# Editing a nanobody against a tetratricopeptide repeat protein

The target is a tetratricopeptide repeat-containing protein from Actinomycetes: MSVVDDWDTAAQAAEQRGDLHKAIELVGSVAECYSRDPYLHNAHLWHLDLLARAGRLDELASLGESDVHARRRLDRALRDMDRDT

The starting binder is this nanobody, numbered sequentially along its chain: QVQLQESGGGLVQPGSSLRLSCAASGFDDDDYSMHWVRQAPGKGPEWVSSIMLDIGFENYATSVKGRFSISRDNPSKTLYLQMNSLRPEDSAVYYCAAAWYFPLGGDVSSLEYRGQGTQVTVSS

Backbone model:
Amino acid sequence: MSVVDDWDTAAQAAEQRGDLHKAIELVGSVAECYSRDPYLHNAHLWHLDLLARAGRLDELASLGESDVHARRRLDRALRDMDRDT
Amino acid sequence: QVQLQESGGGLVQPGSSLRLSCAASGFDDDDYSMHWVRQAPGKGPEWVSSIMLDIGFENYATSVKGRFSISRDNPSKTLYLQMNSLRPEDSAVYYCAAAWYFPLGGDVSSLEYRGQGTQVTVSS
Repeated sequence: MSVVDDWDTAAQAAEQRGDLHKAIELVGSVAECYSRDPYLHNAHLWHLDLLARAGRLDELASLGESDVHARRRLDRALRDMDRDT
Repeated sequence: QVQLQESGGGLVQPGSSLRLSCAASGFDDDDYSMHWVRQAPGKGPEWVSSIMLDIGFENYATSVKGRFSISRDNPSKTLYLQMNSLRPEDSAVYYCAAAWYFPLGGDVSSLEYRGQGTQVTVSS
């Protein structure tokens, strides 16, 4: 497998070892909502998921002012917190 | 609450076709991906195919590309896997899964399995 140098492989490795801040950095650097490259659009959704999992909800809220995906992910995260607390 | 239920498996001869279904509920939007994963006896789970629902991007494992087709009926929220030219090595329990992003590199370890799966047996 020759994908070791890919941003996605590095981000997956960081995610698997629990280094969410590194994963966020890598994925966020390539994320592009509705990109012509579907993997960069996926990086956008992945980036939002990572932010939620890392508890960086202020960033989701800021993005959600103009990005429906961020708003939806924030709303889901807030529902989960309310259910758990 | 997310719920997934697979159906449509069966016993068929090599070269036959089957269409698997996955009934999905508990999703408020299409900002997620859906997946088919299969597991043969004594083996680990194997990723088969995925679709990003919001943009319709599909991907397939090399072993099934050209033979299998993933799709989703938006009104019923049903995920399908059309399996053509079936081979004995396709025999497995097939599961559907959902995730809030499309896992890359065929990594199935982060995917959720929600139903009991549906058995596909291709007899030699």

All structures and binding outcomes here are computed predictions, not measurements.

## Phe102Lys

Q: The binder's Phe102, in CDR3, rests against target Tyr39 and Asn42, with a backbone hydrogen bond to the latter. What happens to binding with lysine here?

A: It probably stays level, so the starting design remains the parent. Lys102 only grazes Asn42, but new contacts elsewhere may compensate.

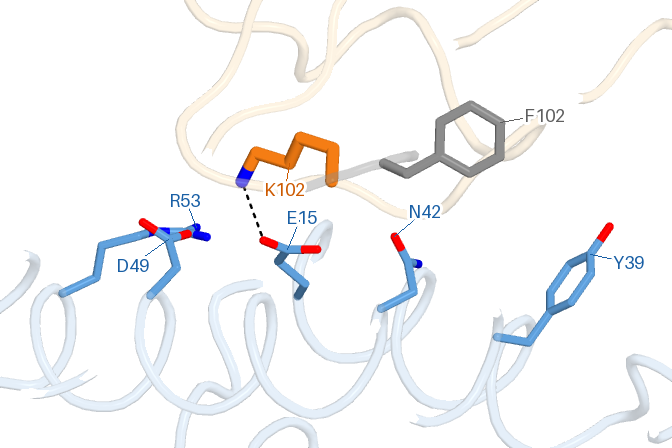
Phe102Lys, with the old side chain gray, the new one orange, and target residues, including Tyr39 and Asn42, blue. These views use one predicted model apiece and draw its polar contacts as dashes; the text goes by what most predictions agree on, which may be fewer bonds.

## Phe102Leu

Q: Does replacing that same ring with leucine lose or gain affinity?

A: It gains predicted affinity, and this variant becomes the parent. Leu102 gives up target Tyr39 but keeps both packing and the backbone bond at Asn42, suggesting that the ring is dispensable.

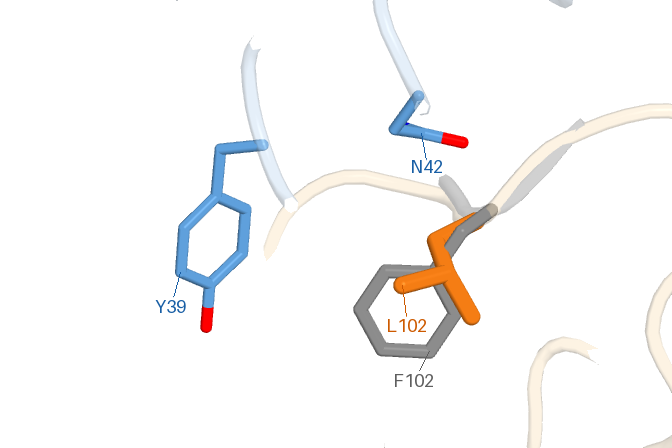
Phe102Leu beside target Tyr39 and Asn42.

## Leu104Phe

Q: The binder's Leu104, in CDR3, lies against target Asp8 and Gln12. Does phenylalanine compromise binding?

A: Yes, predicted binding weakens. Phe104 touches target Trp7, Asp8 and Trp46 and makes a backbone hydrogen bond to Gln12, so the contacts alone do not explain the loss.

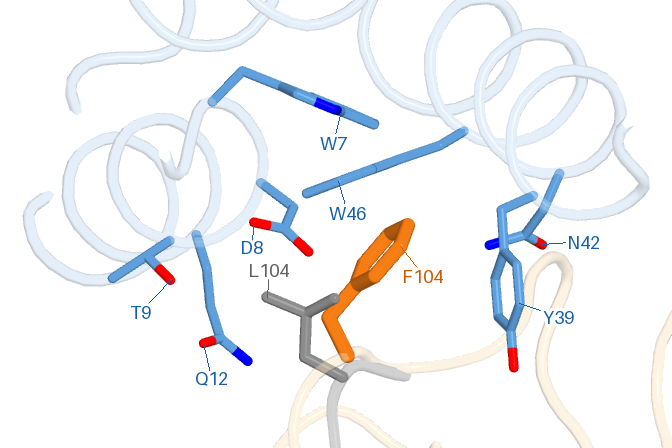
Leu104Phe among target Trp7, Asp8, Gln12 and Trp46.

## Asp54Gly

Q: The binder's Asp54, in CDR2, leans on target His41 and hydrogen-bonds to it. Would glycine help or hurt?

A: It is predicted to hurt. Gly54 has no lasting contact with the target, and losing the carboxylate that pairs with the histidine is the likely cost.

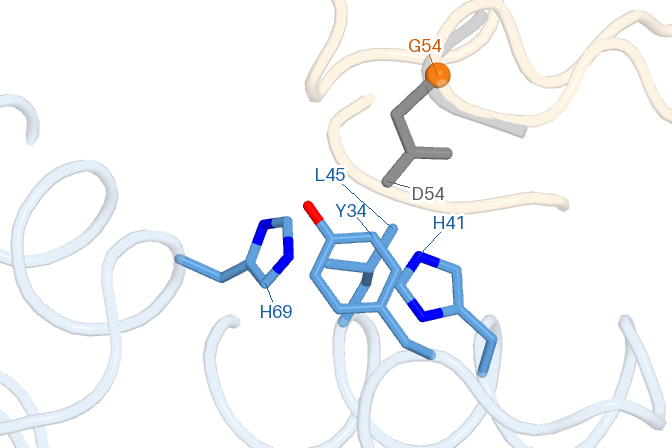
Asp54Gly near target His41 and His69.

## Asp31Leu

Q: The binder's Asp31, in CDR1, sits against target His69 and Arg72, forming a hydrogen bond and a salt bridge respectively. Does the leucine variant outperform the parent?

A: Yes, it is predicted to, and it becomes the parent, carrying Asp31Leu+Phe102Leu. Leu31 merely brushes target Arg76, but binder Asp30 gains a salt bridge to target Arg79, and binder Tyr32 settles against target Leu45 and His69. The benefit may come from these neighbours, despite some contacts lost elsewhere.

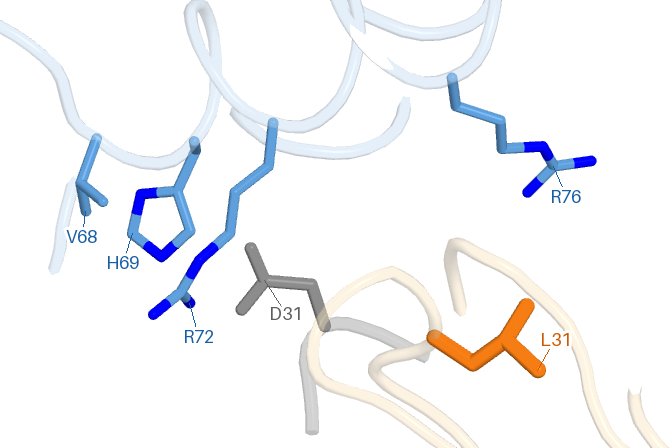
Asp31Leu with target His69, Arg72 and Arg76.

## Leu102Tyr

Q: In this parent, Leu102 holds target Asn42 through a backbone hydrogen bond. What happens to binding with tyrosine?

A: It probably deteriorates sharply. Tyr102 keeps the bond and presses against Asn42, so its contacts offer little explanation. A bulky, hydroxyl-bearing ring may disturb neighbouring binder Tyr101, which loses touch with that asparagine.

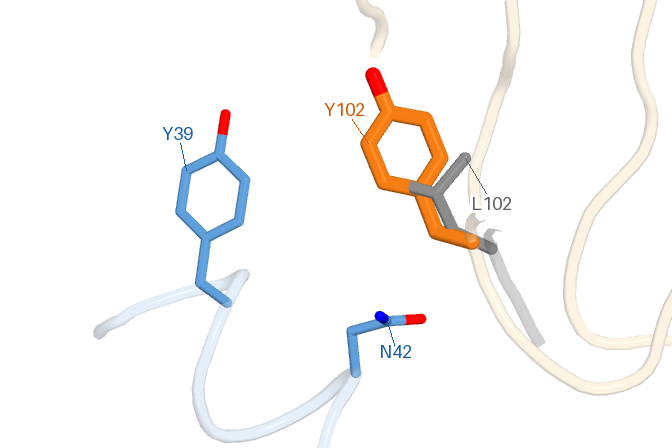
Leu102Tyr beside target Tyr39 and Asn42.

## Tyr101Gln

Q: The binder's Tyr101, in CDR3, nestles among target Asn42, Leu45, Trp46 and Asp49, hydrogen-bonding to Trp46. Does glutamine lose or gain affinity?

A: It loses a great deal of predicted affinity, and the binder can no longer be placed reliably. Glutamine can form hydrogen bonds, but probably cannot replace a broad ring lying against this helix.

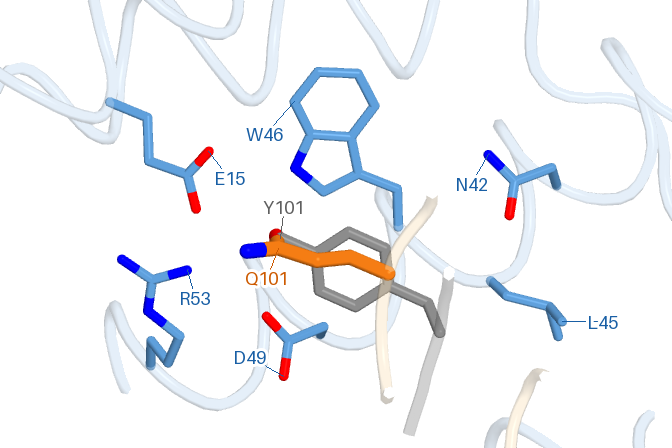
Tyr101Gln with target Asn42, Leu45, Trp46 and Asp49.

## Asp54Ile

Q: The binder's Asp54 still touches and hydrogen-bonds to target His41. Does isoleucine compromise binding?

A: Yes, severely, according to the prediction, and no dependable binding arrangement emerges. A hydrocarbon side chain cannot accept a hydrogen bond, which suggests that this site needs polarity and that bulk is no substitute.

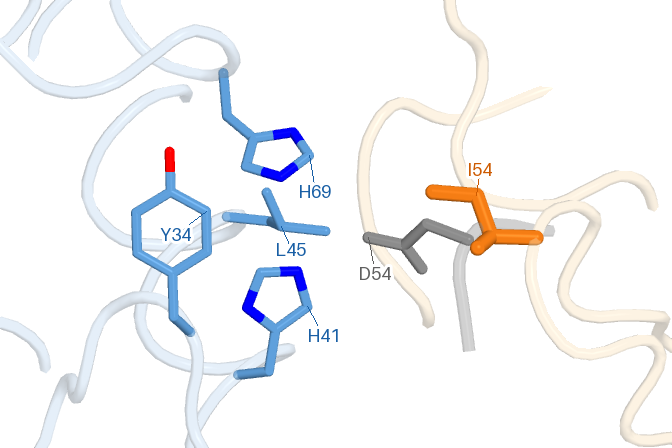
Asp54Ile near target His41 and His69.

## Asn59Gly

Q: The binder's Asn59, in CDR2, hydrogen-bonds to target Tyr39. Would glycine help or hurt the interaction?

A: It is expected to hurt. Gly59 makes no persistent target contact, and removing the side chain may also loosen this stretch of backbone.

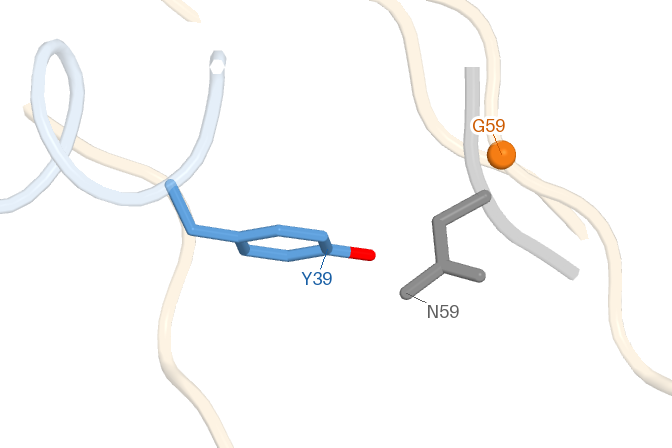
Asn59Gly beside target Tyr39.

## Asp54Gly on the Asp31Leu+Phe102Leu parent

Q: Glycine again replaces binder Asp54, the partner of target His41, now with Leu31 present in the binder. Does this variant outperform the parent?

A: No, its predicted binding is far poorer, and its position on the target is uncertain. A loss in both backgrounds strengthens the inference that the His41 bond anchors CDR2.

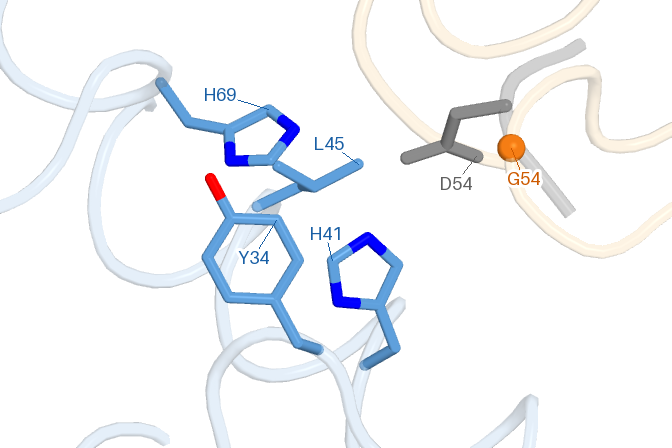
Asp54Gly with target Tyr34, His41, Leu45 and His69.

## Trp100Tyr

Q: The binder's Trp100, in CDR3, contacts target Leu45, Leu48, Asp49, His69, Arg72 and Arg73, and hydrogen-bonds to the Leu45 backbone. What happens to binding with tyrosine?

A: It probably deteriorates greatly. The binder shifts, Tyr100 lies against target Arg76, and binder Asp30 loses its salt bridge to target Arg79. The smaller ring seems unable to span the target's helices as the indole does.

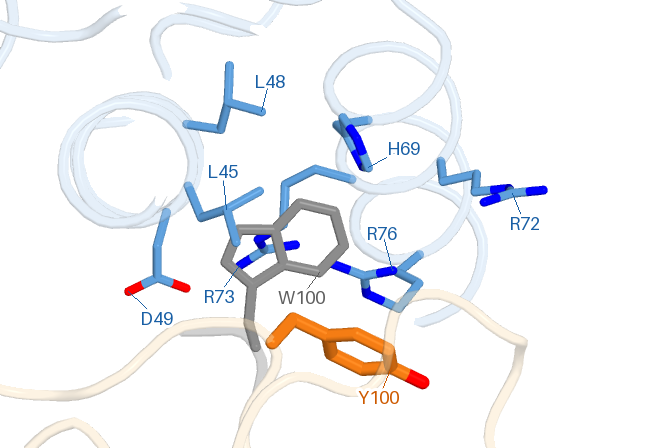
Trp100Tyr among target Leu45, Asp49, His69, Arg72 and Arg76.

## Phe57Val

Q: The binder's Phe57, in CDR2, covers target Pro38 and Tyr39. Does the valine variant lose or gain affinity?

A: It loses predicted affinity by a wide margin. Val57 keeps no stable target contact, and binder Tyr101 and Leu104 lose some packing too. Valine is probably too short to reach this patch.

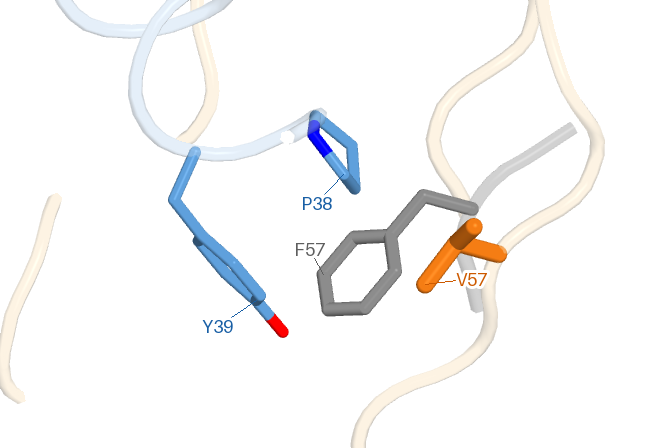
Phe57Val beside target Pro38 and Tyr39.

## Phe57Ile

Q: Does isoleucine, in place of the same ring over target Pro38 and Tyr39, compromise binding?

A: Yes, modelled binding falls steeply. Ile57 reaches only Pro38, and binder Asn59 loses its bond to target Tyr39. Hydrophobicity alone appears insufficient where a flat aromatic face can lie against proline and tyrosine rings.

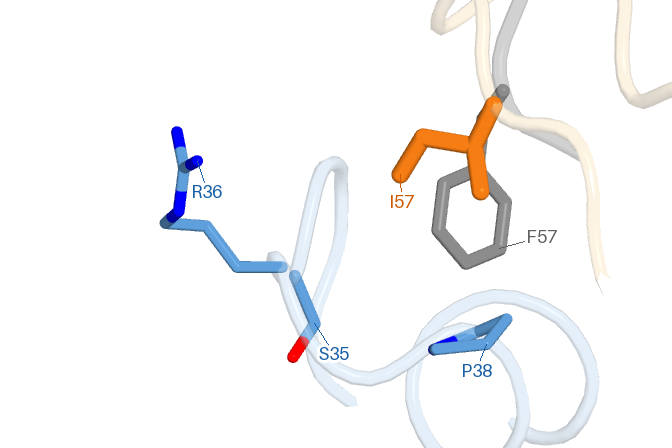
Phe57Ile near target Ser35, Arg36 and Pro38, with the old binder superimposed on the new pose.

## Leu104Ser

Q: The binder's Leu104 now touches target Asp8, Tyr39 and Trp46, with a backbone hydrogen bond to Gln12. Would serine help or hurt?

A: It is predicted to hurt. Ser104 hydrogen-bonds to Asp8, apparently a poor trade for nonpolar packing against the aromatic residues. Since phenylalanine also fares worse, leucine's size and shape may matter too.

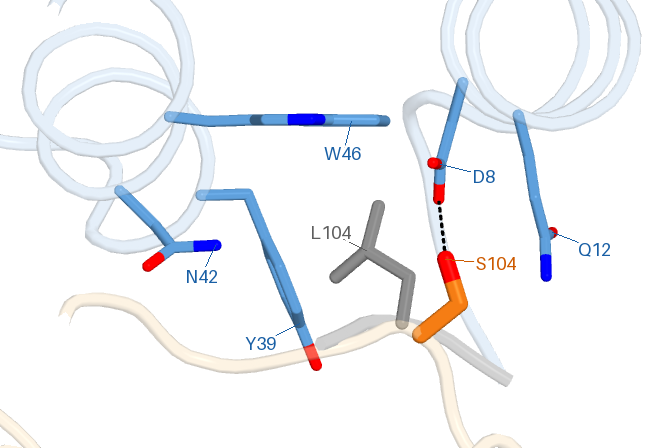
Leu104Ser among target Asp8, Gln12, Tyr39 and Trp46.

## Asp28Arg

Q: The binder's Asp28, in CDR1, has only glancing contact with target Arg79. Does the arginine variant outperform the parent?

A: No, they are predicted to perform alike, and the parent is kept. Arg28 brings positive charge near target Arg76 and Arg79, but binder Asp30 gains a salt bridge to target Arg76, possibly offsetting the repulsion.

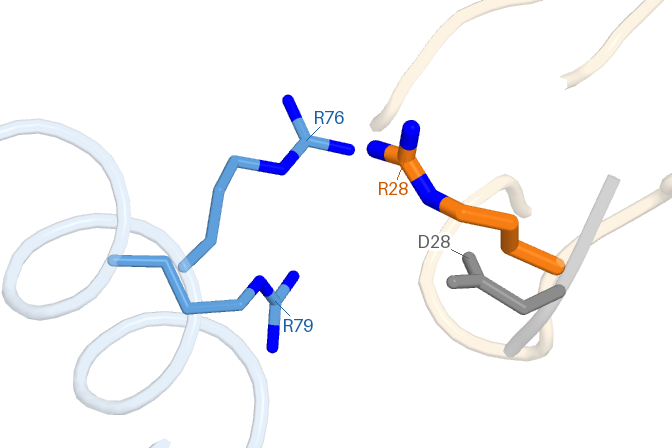
Asp28Arg near target Arg76 and Arg79.

## Leu102Gly

Q: The binder's Leu102 meets target Asn42 through its backbone. What happens to binding when glycine removes the side chain?

A: It probably deteriorates badly. Gly102 retains the hydrogen bond, so direct contacts do not account for the drop. Leucine may help hold CDR3 in shape, whereas glycine allows more flexibility.

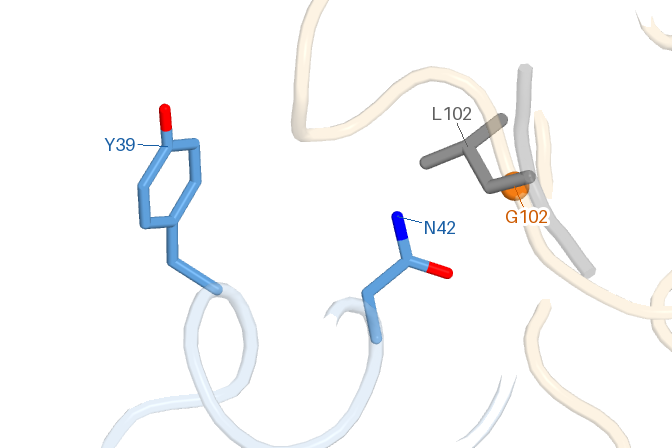
Leu102Gly beside target Tyr39 and Asn42.

## Leu102Asn

Q: Does the binder lose or gain affinity when Leu102, bonded to target Asn42, becomes asparagine?

A: It loses much of its computed affinity, leaving no trustworthy model of the complex. Asparagine is close to leucine in size but polar, so nonpolar character seems to matter here.

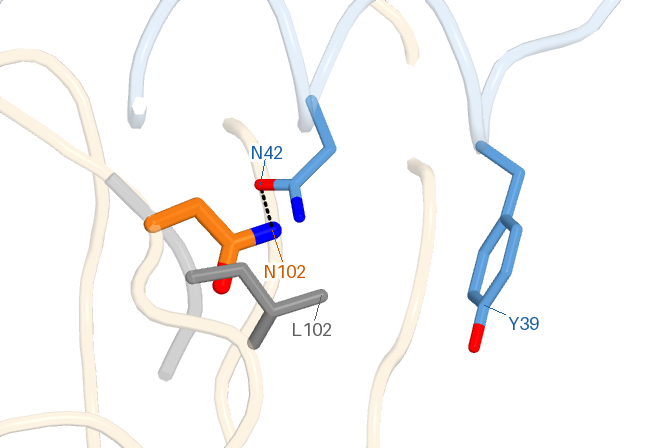
Leu102Asn beside target Tyr39 and Asn42.

## Phe57Arg

Q: Arginine replaces the binder's Phe57 ring over target Pro38 and Tyr39. Does this compromise binding?

A: Yes, the predicted loss is large. Arg57 only skims both residues, and binder Asp54 and Ile55 lose packing against target His41. A flexible, charged chain probably fails to seat CDR2 as the ring does.

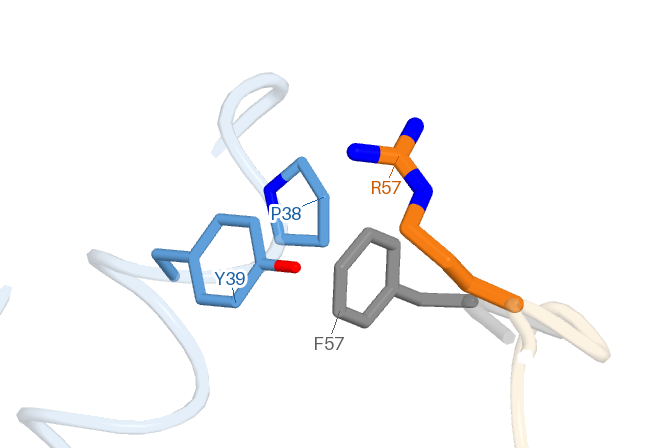
Phe57Arg beside target Pro38 and Tyr39.

## Asn59Ile

Q: The binder's Asn59 hydrogen-bonds to target Tyr39. Would isoleucine help or hurt?

A: It is predicted to help, and the edit is carried forward. Ile59 hardly contacts Tyr39, so the contacts leave the gain unexplained. Given the loss with glycine, a side chain that steadies the backbone may matter more than the hydrogen bond.

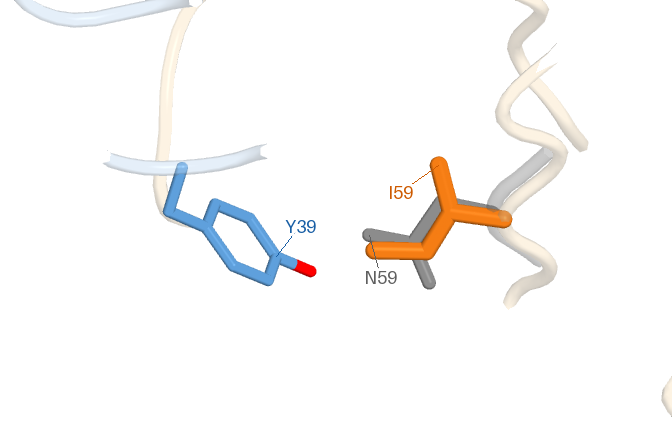
Asn59Ile beside target Tyr39.

## Asp31Leu+Asn59Ile+Phe102Leu

The best design overall carries these three edits and is predicted to bind far better than the start, with a confidently modelled interface: QVQLQESGGGLVQPGSSLRLSCAASGFDDDLYSMHWVRQAPGKGPEWVSSIMLDIGFEIYATSVKGRFSISRDNPSKTLYLQMNSLRPEDSAVYYCAAAWYLPLGGDVSSLEYRGQGTQVTVSS

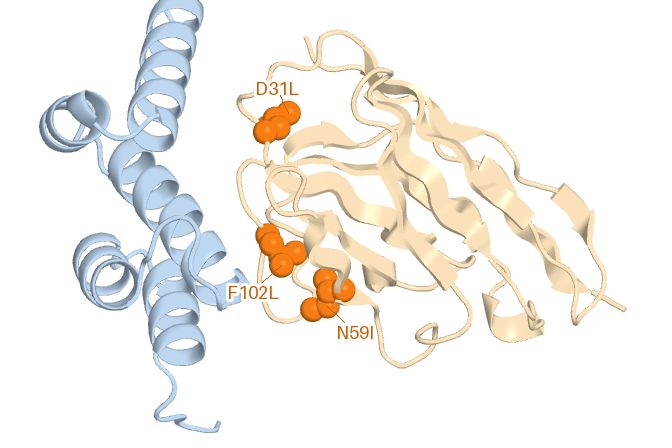
The final complex, with the target pale blue, the binder pale orange and the side chains changed from the start as orange spheres.

## What this target wants from a binder

In CDR3, the predictions favor large aromatics at binder positions 100 and 101: tryptophan spanning the target helices that bear Leu45 and His69, and tyrosine against target Trp46. At binder positions 102 and 104 they favor medium-sized, nonpolar leucine over every alternative tried.

In CDR2, they favor aspartate at 54 to hydrogen-bond with target His41, phenylalanine at 57 to cover target Pro38 and Tyr39, and isoleucine at binder position 59. In CDR1, they favor leucine at 31, with binder Asp30 and Tyr32 making the main contacts, while binder position 28 tolerates a charge reversal.

The predictions argue against replacing the binder's aromatics at 57, 100 and 101, removing the carboxylate at 54, placing glycine at 59 or 102, and putting rings or small polar residues at 102 or 104. They also caution against judging a side chain by its own contacts alone, since each retained edit touches the target less than the residue it replaces.